A proline ends the chain of the target, a DUF7668 domain-containing protein from an unclassified Pseudoxanthomonas, and belongs to the site examined here, a surface built mostly from strands and loops. A 93-residue minibinder was mutated stepwise against this protein, and each variant was compared with the best design so far, called the reference. All structures and outcomes were computed, with a prediction standing in for an experiment in every comparison.

Target sequence: MTQPDDIVPVQRNEDREQVVPSAWRPTIAAIVAAFRDGDFALERGIADVSLRASIDGAWLSDNVAAYGGTLDTLPPETWWTSVYVWMGEWWEVLVDLFTVEEGRSDLVLFLRVRERASKYEFEVTSLHVP

Starting binder sequence: MSDLVKFLNKVARVHQRKRANATNAKKVAESFVKNLGGYAVVSIDDADEYEEGDYVYKRADVFDPESGESAELYYRYRKDNKGAPEYEFRDPQ

The two are predicted to dock like this:
């Protein structure tokens, strides 16, 4: 089991889901914090983060409303169950979300991550119950 | 196997694991299919639904307008709604 101080590296493993890399966690937490604050369109901006062109903030917000909970900030325990997998040209990331009412919820944040010019770009693709 | 099918099947495996103890499998499956709309255009024809043994079987067509790729989704859930729905994405044809 990874200890709290351990660095989880980025790997290109197309055969297995793995624990989300440490380097991505602050950015992912910032995305969820923005959604918690009602900024589903990410209008305030987060470095290297965008929404997929085919979706918008209203659609993401409606998915949360249909679920019926209040998003909470990401606790450290999300990293025990959230996963990523290499898709050949990008990584797909599934982040377990938490609500104030339930703690661990059925909602998952879906992201694509790409490596460009020695940095990572994050694309929000969906938020729903898988 | 197309990249779309590979991706969706990987997501489906994670979904199934997370929903292993579901008590309303029909609603879970309907939610999964509805929310594919964040990735793709999804079309279901209820005429493709049938029952066999303990399961209800359903089918959907999936189209990703960004890549131009298509997939077929075959899924089933138990008539008693217990446990996770099962999903399989396939290349068309």
């Amino acid at each position: 089991m990874t200890q709290p101080d351990d660095i989880v590296p980025v790997q290109r493993n197309e055969d297995r889901e793995q624990v989300v890399p440490s380097a991505w966690r602050p950015t992912i937490a910032a995305i969820v914090a923005a959604f918690r604050d009602g900024d589903f369109a990410l209008e305030r901006g987060i470095a290297d983060v965008s929404l997929r062109a085919s979706i918008d903030g209203a659609w993401l917000s409606d998915n949360v409303a249909a679920y019926g909970g209040t998003l909470d900030t990401l606790p450290p325990e999300t990293w025990w169950t959230s996963v990523y997998v290499w898709m050949g040209e990008w990584w797909e990331v599934l982040v377990d979300l938490f609500t104030v009412e339930e703690g661990r919820s059925d909602l998952v944040l879906f992201l694509r991550v790409r490596e460009r010019a020695s940095k990572y770009e994050f694309e929000v693709t969906s938020l729903h119950v898988p | 196997m197309s990249d779309l099918v590979k991706f969706l099947n990987k997501v489906a495996r994670v979904h199934q694991r997370k929903r292993a103890n579901a008590t309303n499998a029909k609603k879970v499956a309907e939610s999964f299919v509805k929310n594919l709309g964040g990735y793709a255009v999804v079309s279901i024809d209820d005429a493709d639904e049938y029952e066999e043994g303990d399961y209800v079987y359903k089918r959907a067509d999936v189209f990703d307008p960004e890549s131009g790729e298509s997939a077929e989704l075959y899924y089933r859930y138990r008539k008693d709604n217990k446990g996770a729905p099962e999903y399989e994405f396939r290349d068309p044809q």

Step 1 changed aspartate 64 to glutamine in the third strand of the binder. The starting design could not be placed reliably on the target, so Asp64 had no assignable partners. The mutation was predicted to leave binding about the same. Removing the charge did not settle the binder's position, and the starting design remained the reference.

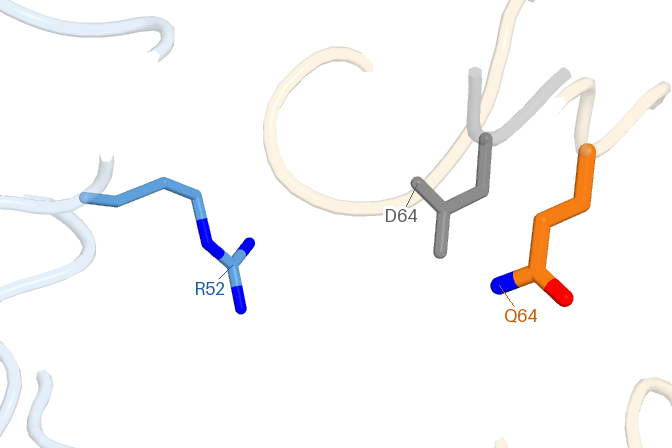
Binder aspartate 64 to glutamine, with the old side chain in gray, the new one in orange and target Arg52 in blue. These views use one predicted model apiece and draw its polar contacts as dashes; the text follows the consensus of the predictions, so the two can differ.

Step 2 changed lysine 10 to tryptophan in the binder's first helix, where Lys10 likewise had no defined contacts. The variant was expected to be a much stronger binder and became the reference. In the now well-defined complex, Trp10 lay against target Glu17, Val83, Tyr84, Val85, Glu92 and Leu94 and formed a hydrogen bond to Glu17. The indole probably served as an anchor, covering nonpolar surface on the strands with its broad ring while offering its NH to a polar neighbor.

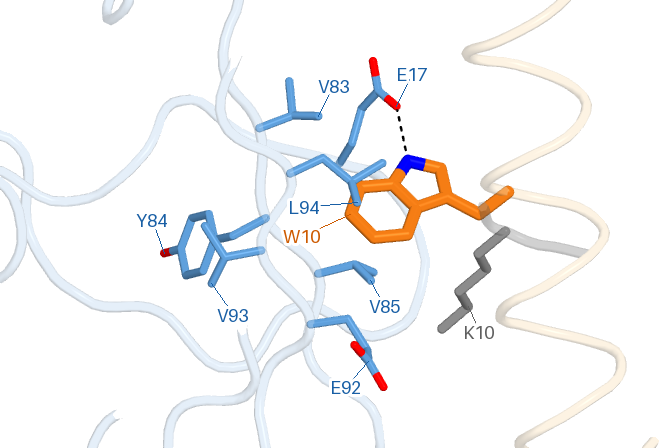
Binder lysine 10 to tryptophan, with target Glu17, Val83, Tyr84, Val85, Glu92 and Leu94.

Step 3 mutated phenylalanine 7 to asparagine, one helical turn away, where the ring had rested on target Glu92 and Phe110. This was predicted to impair binding severely and was not kept. The binder no longer had a reliable placement, suggesting that a small polar amide could not replace the aromatic packing and that Trp10 needed this support.

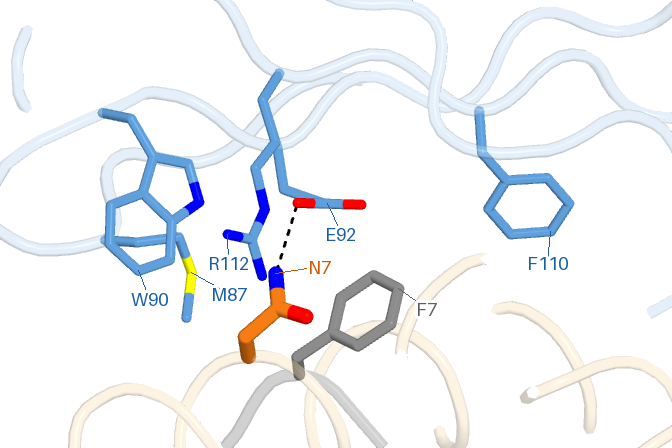
Binder phenylalanine 7 to asparagine, with target Met87, Trp90, Glu92, Phe110 and Arg112.

Step 4 changed aspartate 64 to alanine. In the reference, this binder aspartate only grazed target Arg52. The mutation was expected to hurt and was discarded. Ala64 made no persistent contact, although binder Lys6 gained a salt bridge to target Glu14. A weak attraction to Arg52 may have been lost, a cost that could have gone unseen with glutamine in step 1, when the binder had no settled position.

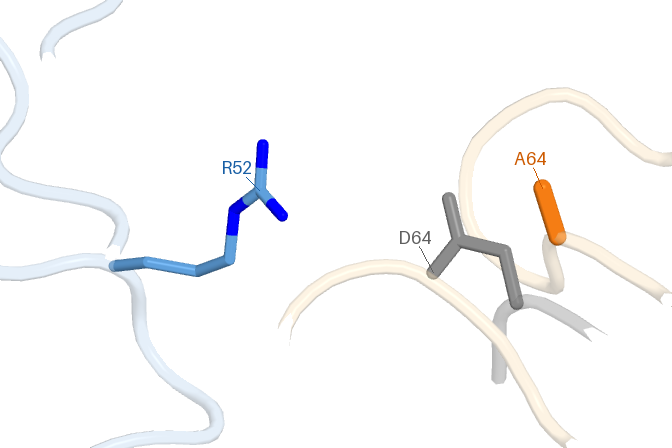
Binder aspartate 64 to alanine, shown with target Arg52.

In step 5, the mutation was asparagine 35 to histidine in the binder's second helix. Asn35 had lain against target Val129 and hydrogen-bonded to its backbone. The variant was expected to be a much weaker binder, and Asn35 stayed. His35 touched target His128 instead, while binder Phe7 gained contact with target Met87 and binder Glu66 lost a hydrogen bond to target Ser54. The bulkier ring probably could not reproduce the amide's geometry against the backbone.

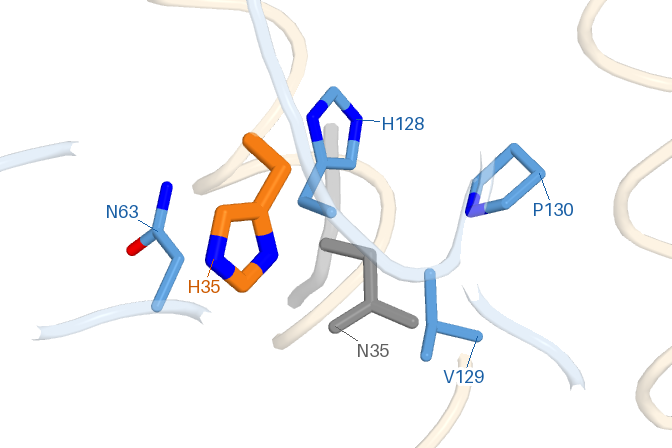
Binder asparagine 35 to histidine, with target Asn63, His128, Val129 and Pro130.

Step 6 changed arginine 17 to alanine in the first helix, where binder Arg17 had formed a salt bridge with target Glu17. The mutation was predicted to impair binding greatly and was dropped. Ala17 had no lasting contact with the target. Binder Tyr39 gained packing with target Phe110, and binder Glu66 a salt bridge with target Arg52, but these apparently did not make up for the lost charge pair.

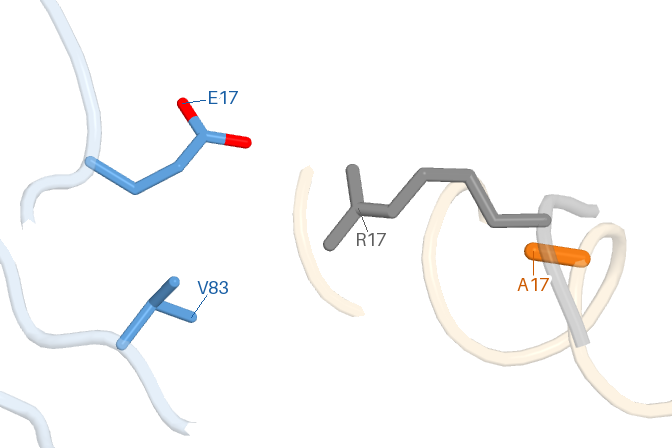
Binder arginine 17 to alanine, with target Glu17 and Val83.

Step 7 mutated tyrosine 39 to leucine in the second helix, where the tyrosine had contacted target Trp59 and His128. This was predicted to improve binding substantially, and Leu39 joined Trp10 in the reference. The leucine sat against target Phe110 and His128, and new backbone hydrogen bonds linked binder Asn35 to target His128 and binder Gly38 to target Ser126. The smaller nonpolar side chain may have let the helix settle closer to the target's last strand.

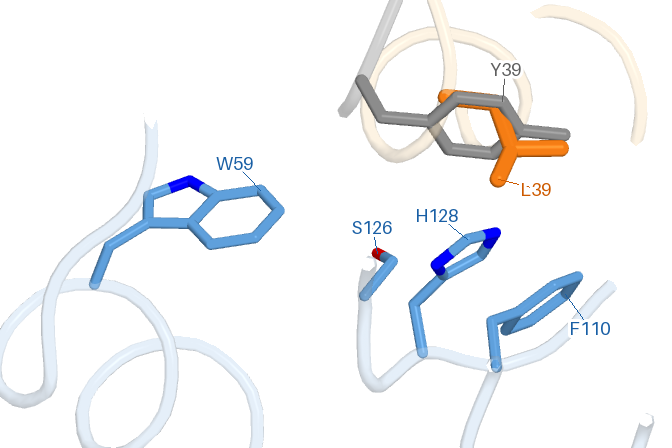
Binder tyrosine 39 to leucine, with target Trp59, Phe110, Ser126 and His128.

Step 8 changed glutamate 66 to arginine in a binder loop. Glu66 had packed against target Arg52 and formed a salt bridge with it, but also lay near the like charge of target Glu123. The charge reversal was expected to hurt considerably and was not retained. Arg66 touched target Ser54 and no longer met Arg52, plausibly because the positive side chains repelled each other.

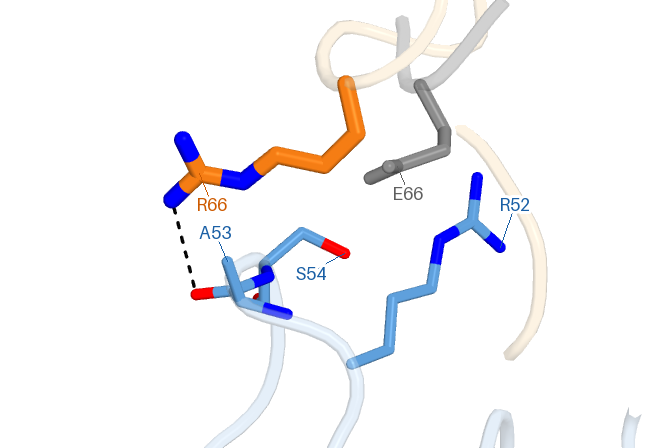
Binder glutamate 66 to arginine, with target Arg52, Ala53 and Ser54.

Step 9 changed the same glutamate 66 to asparagine, again replacing a residue paired with target Arg52 and close to target Glu123. The variant was expected to be a stronger binder and became the reference. Asn66 kept the packing against Arg52 and hydrogen-bonded to target Ser54. A neutral amide probably relieved the repulsion from Glu123, which together with the hydrogen bond seemed to outweigh the lost salt bridge.

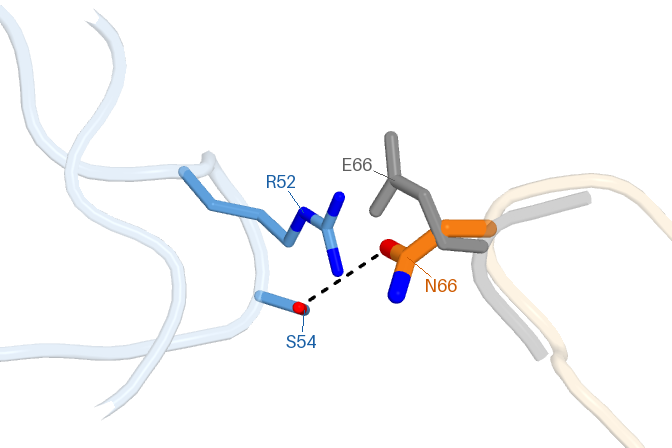
Binder glutamate 66 to asparagine, with target Arg52 and Ser54.

Step 10 returned to the first helix and changed phenylalanine 7 to glutamine, replacing the ring that met target Glu92 and Phe110. The mutation was predicted to impair binding sharply and was rejected. Gln7 touched target Met87 and Glu92 and hydrogen-bonded to Glu92 and Arg112. Binder Trp10 also reached target Met87, and binder Val11 reached target Phe110. These additions apparently could not replace the ring against Phe110, perhaps because polar groups must give up bonds to water to form new ones at an interface.

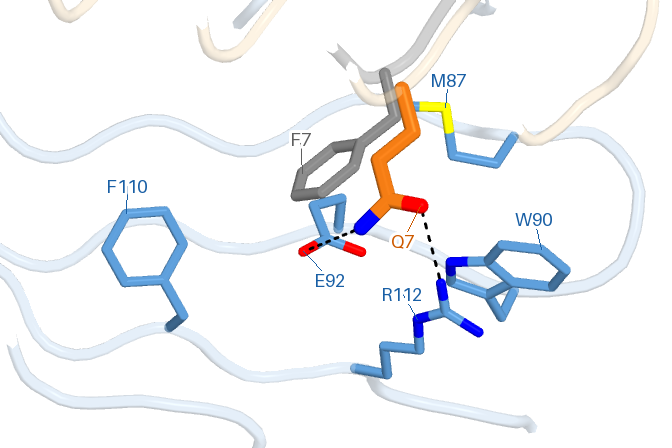
Binder phenylalanine 7 to glutamine, with target Met87, Trp90, Glu92, Phe110 and Arg112.

In step 11, the mutation was arginine 17 to leucine, at the binder's salt bridge to target Glu17. The result was expected to be a far weaker binder, so the arginine was kept. Leu17 found no stable partner. Binder Val11 gained contact with target Phe110, but binder Lys18 approached the like charge of target Arg104. Binder Asn35 and Gly38 lost their backbone hydrogen bonds, and Asn35 its packing on target Val129. Taken with the alanine variant, this suggested a need for arginine's charge and reach that nonpolar bulk did not meet.

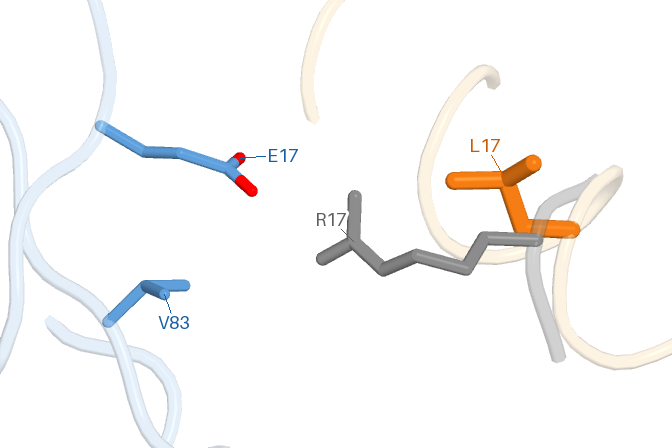
Binder arginine 17 to leucine, with target Glu17 and Val83.

Step 12 changed valine 11 to glutamate in the first helix, where the valine had only brushed target Phe110 and Pro130. The mutation was expected to hurt badly and was discarded. The complex could no longer be modelled with confidence. Despite its light contacts, this position probably faced a nonpolar part of the interface where a carboxylate was costly to bury.

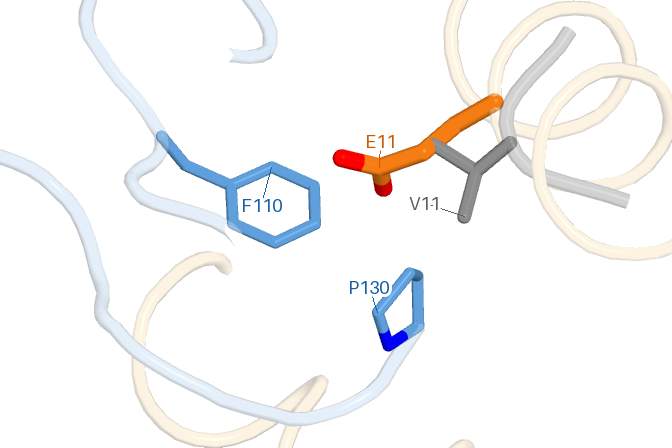
Binder valine 11 to glutamate, with target Phe110 and Pro130.

Step 13 mutated asparagine 66 to leucine, replacing the loop residue that lay on target Arg52 and hydrogen-bonded to target Ser54. This was predicted to impair binding markedly, and Asn66 was retained. Leu66 still touched Arg52 but could not bond to Ser54. Elsewhere, binder Asp3 and Lys6 lost contact with target Trp90 and Met87, respectively. Because leucine is similar in shape and also neutral, the polar amide itself appeared to matter, beyond the removal of glutamate's charge.

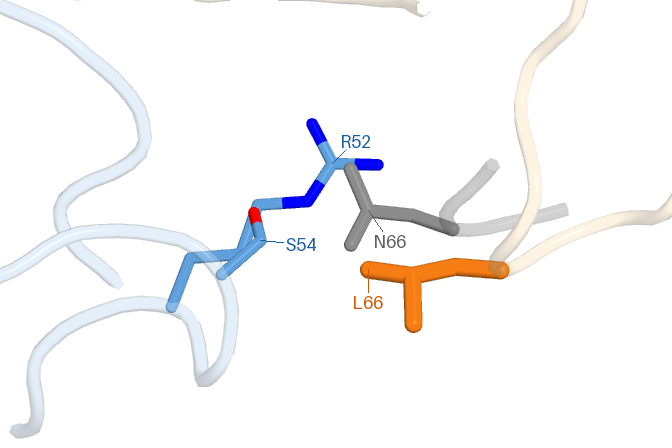
Binder asparagine 66 to leucine, with target Arg52 and Ser54.

Step 14 changed histidine 15 to methionine in the first helix. His15 had rested on the target's terminal Pro130 and hydrogen-bonded to its backbone. Predicted binding was essentially unchanged, and the reference kept the histidine. Met15 preserved the packing without the hydrogen bond, while binder Asn35 gained contact with Pro130 and binder Lys18 lost it. The hydrogen bond thus seemed dispensable when another side chain covered the proline.

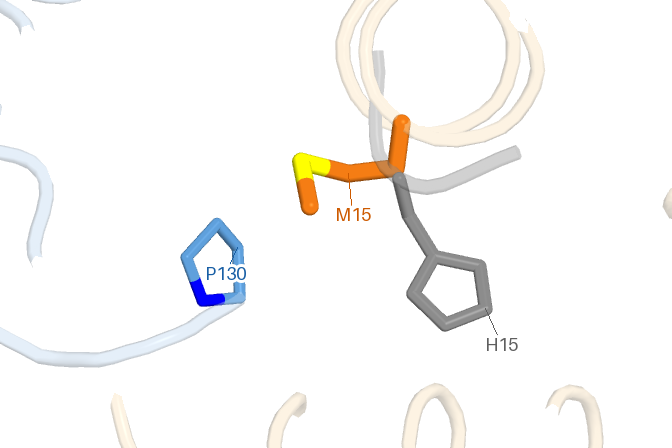
Binder histidine 15 to methionine, shown with target Pro130.

Step 15 changed phenylalanine 7 to tyrosine, adding a hydroxyl to the binder ring that contacted target Glu92 and Phe110. The variant was expected to be a much weaker binder and was set aside. Tyr7 lay against target Met87 and Glu92 but not Phe110, possibly because accommodating the hydroxyl displaced the ring. As with asparagine and glutamine, a more polar residue failed to preserve the Phe110 contact.

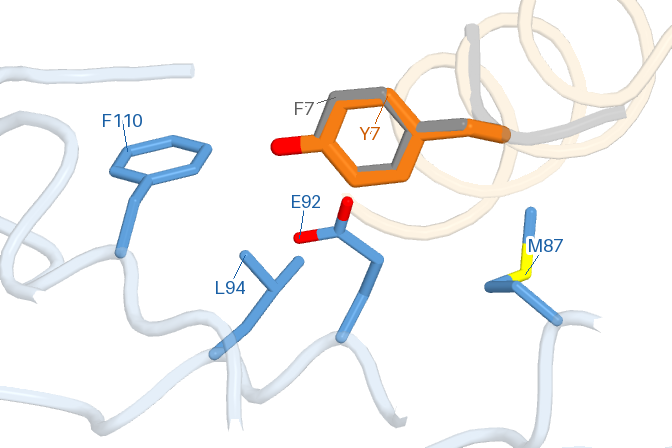
Binder phenylalanine 7 to tyrosine, with target Met87, Glu92, Leu94 and Phe110.

In step 16, the mutation was valine 14 to lysine, at a first-helix position that touched target Leu94. It was expected to hurt greatly and was not carried forward. Lys14 kept that contact and formed a salt bridge with target Asp96. However, binder Asp3 parted from target Trp90 and binder Lys6 from target Met87, and binder Asn35 lost its backbone hydrogen bond to target His128. Fitting a long, charged side chain here may have shifted the whole binder.

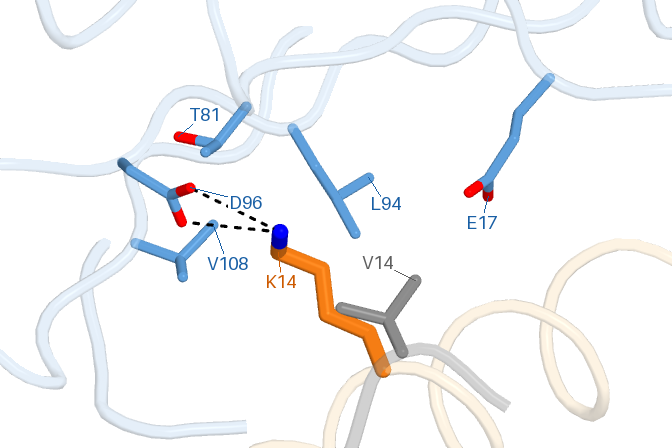
Binder valine 14 to lysine, with target Glu17, Thr81, Leu94, Asp96 and Val108.

Step 17 changed aspartate 3 to proline near the start of the first helix, where Asp3 had leaned on target Trp90. The mutation was predicted to make little difference to binding, and the reference stood. Pro3 made the same contact. This packing apparently did not depend on charge, and proline is often tolerated in the first turn of a helix.

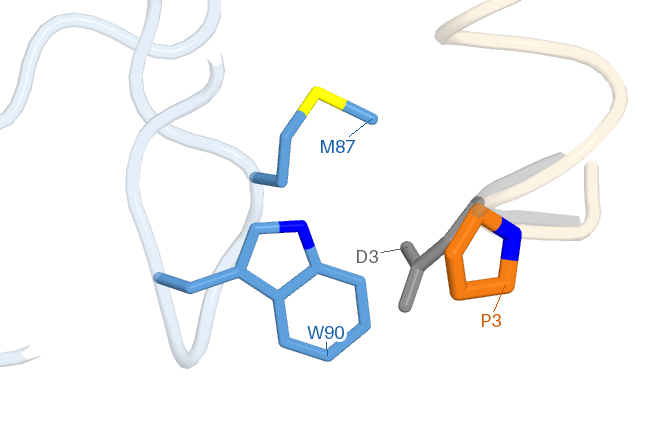
Binder aspartate 3 to proline, with target Met87 and Trp90.

Step 18 mutated phenylalanine 32 to tryptophan in the second helix, where Phe32 had made only marginal contact with target Pro130. This was predicted to impair binding severely and was rejected. Trp32 packed against the proline, and binder Gly37 gained a backbone hydrogen bond to target His128. However, binder Asn35 lost its hydrogen bonds to target His128 and Val129, and binder Asp3 left target Trp90. The larger ring probably gained its contact by pushing the helix out of register.

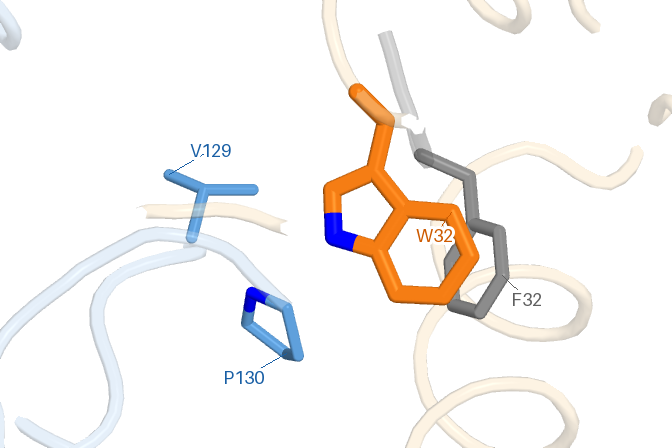
Binder phenylalanine 32 to tryptophan, with target Val129 and Pro130.

Step 19 changed leucine 39 to tyrosine, restoring the binder's starting residue where leucine had contacted target Phe110 and His128. The variant was expected to be a far weaker binder, and Leu39 stayed. Tyr39 touched only His128, and the backbone hydrogen bonds from binder Asn35 and Gly38 to target His128 and Ser126 disappeared. This mirrored step 7 and supported the inference that tyrosine was too large to allow a close approach.

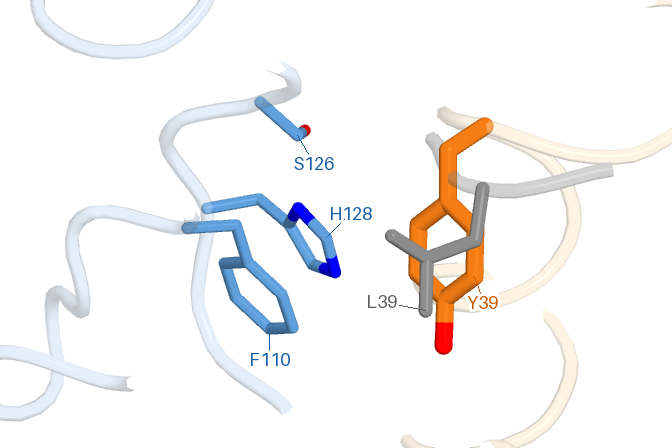
Binder leucine 39 to tyrosine, with target Phe110, Ser126 and His128.

The best design overall was the reference established in step 9, which combined lysine 10 to tryptophan, tyrosine 39 to leucine and glutamate 66 to asparagine. Its interface was modelled with confidence, and it was expected to be a much stronger binder than the starting design.

Final binder sequence: MSDLVKFLNWVARVHQRKRANATNAKKVAESFVKNLGGLAVVSIDDADEYEEGDYVYKRADVFDPNSGESAELYYRYRKDNKGAPEYEFRDPQ

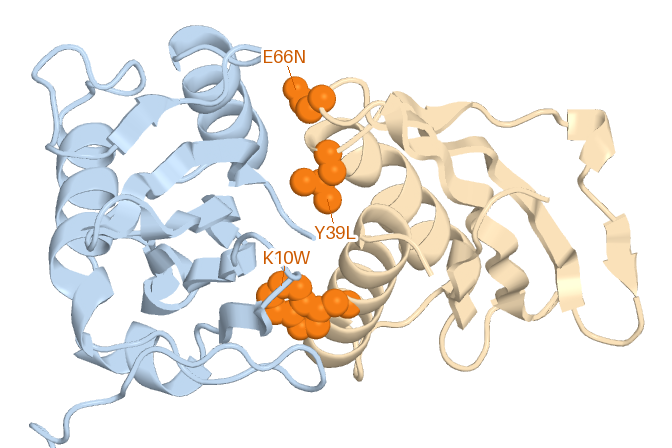
The final complex, with the target in pale blue, the binder in pale orange and the side chains that differ from the start as orange spheres.

For this target, the predictions favored a nonpolar center on the binder's first helix: tryptophan at position 10 over the target strands around Val83, Val85 and Leu94, phenylalanine at 7 against target Phe110, and small, uncharged valines at 11 and 14. In the second helix, they favored leucine at 39 against target Phe110 and His128, which went with backbone hydrogen bonds to the target's last strand. The preferred polar residues were arginine at binder position 17 for target Glu17, asparagine at 35 for the backbone of target Val129, and asparagine at 66 for target Arg52 and Ser54. Binder positions 3 and 15 each tolerated the one alternative tried.

On the binder, the predictions disfavored added polarity at 7, the charged residues tried at 11 and 14, bulkier side chains at 32, 35 and 39, nonpolar replacements at 17 and 64, and arginine or leucine at 66. A new hydrogen bond or salt bridge was not expected to help when it came at the cost of the central packing or the close fit along the target's C-terminal segment.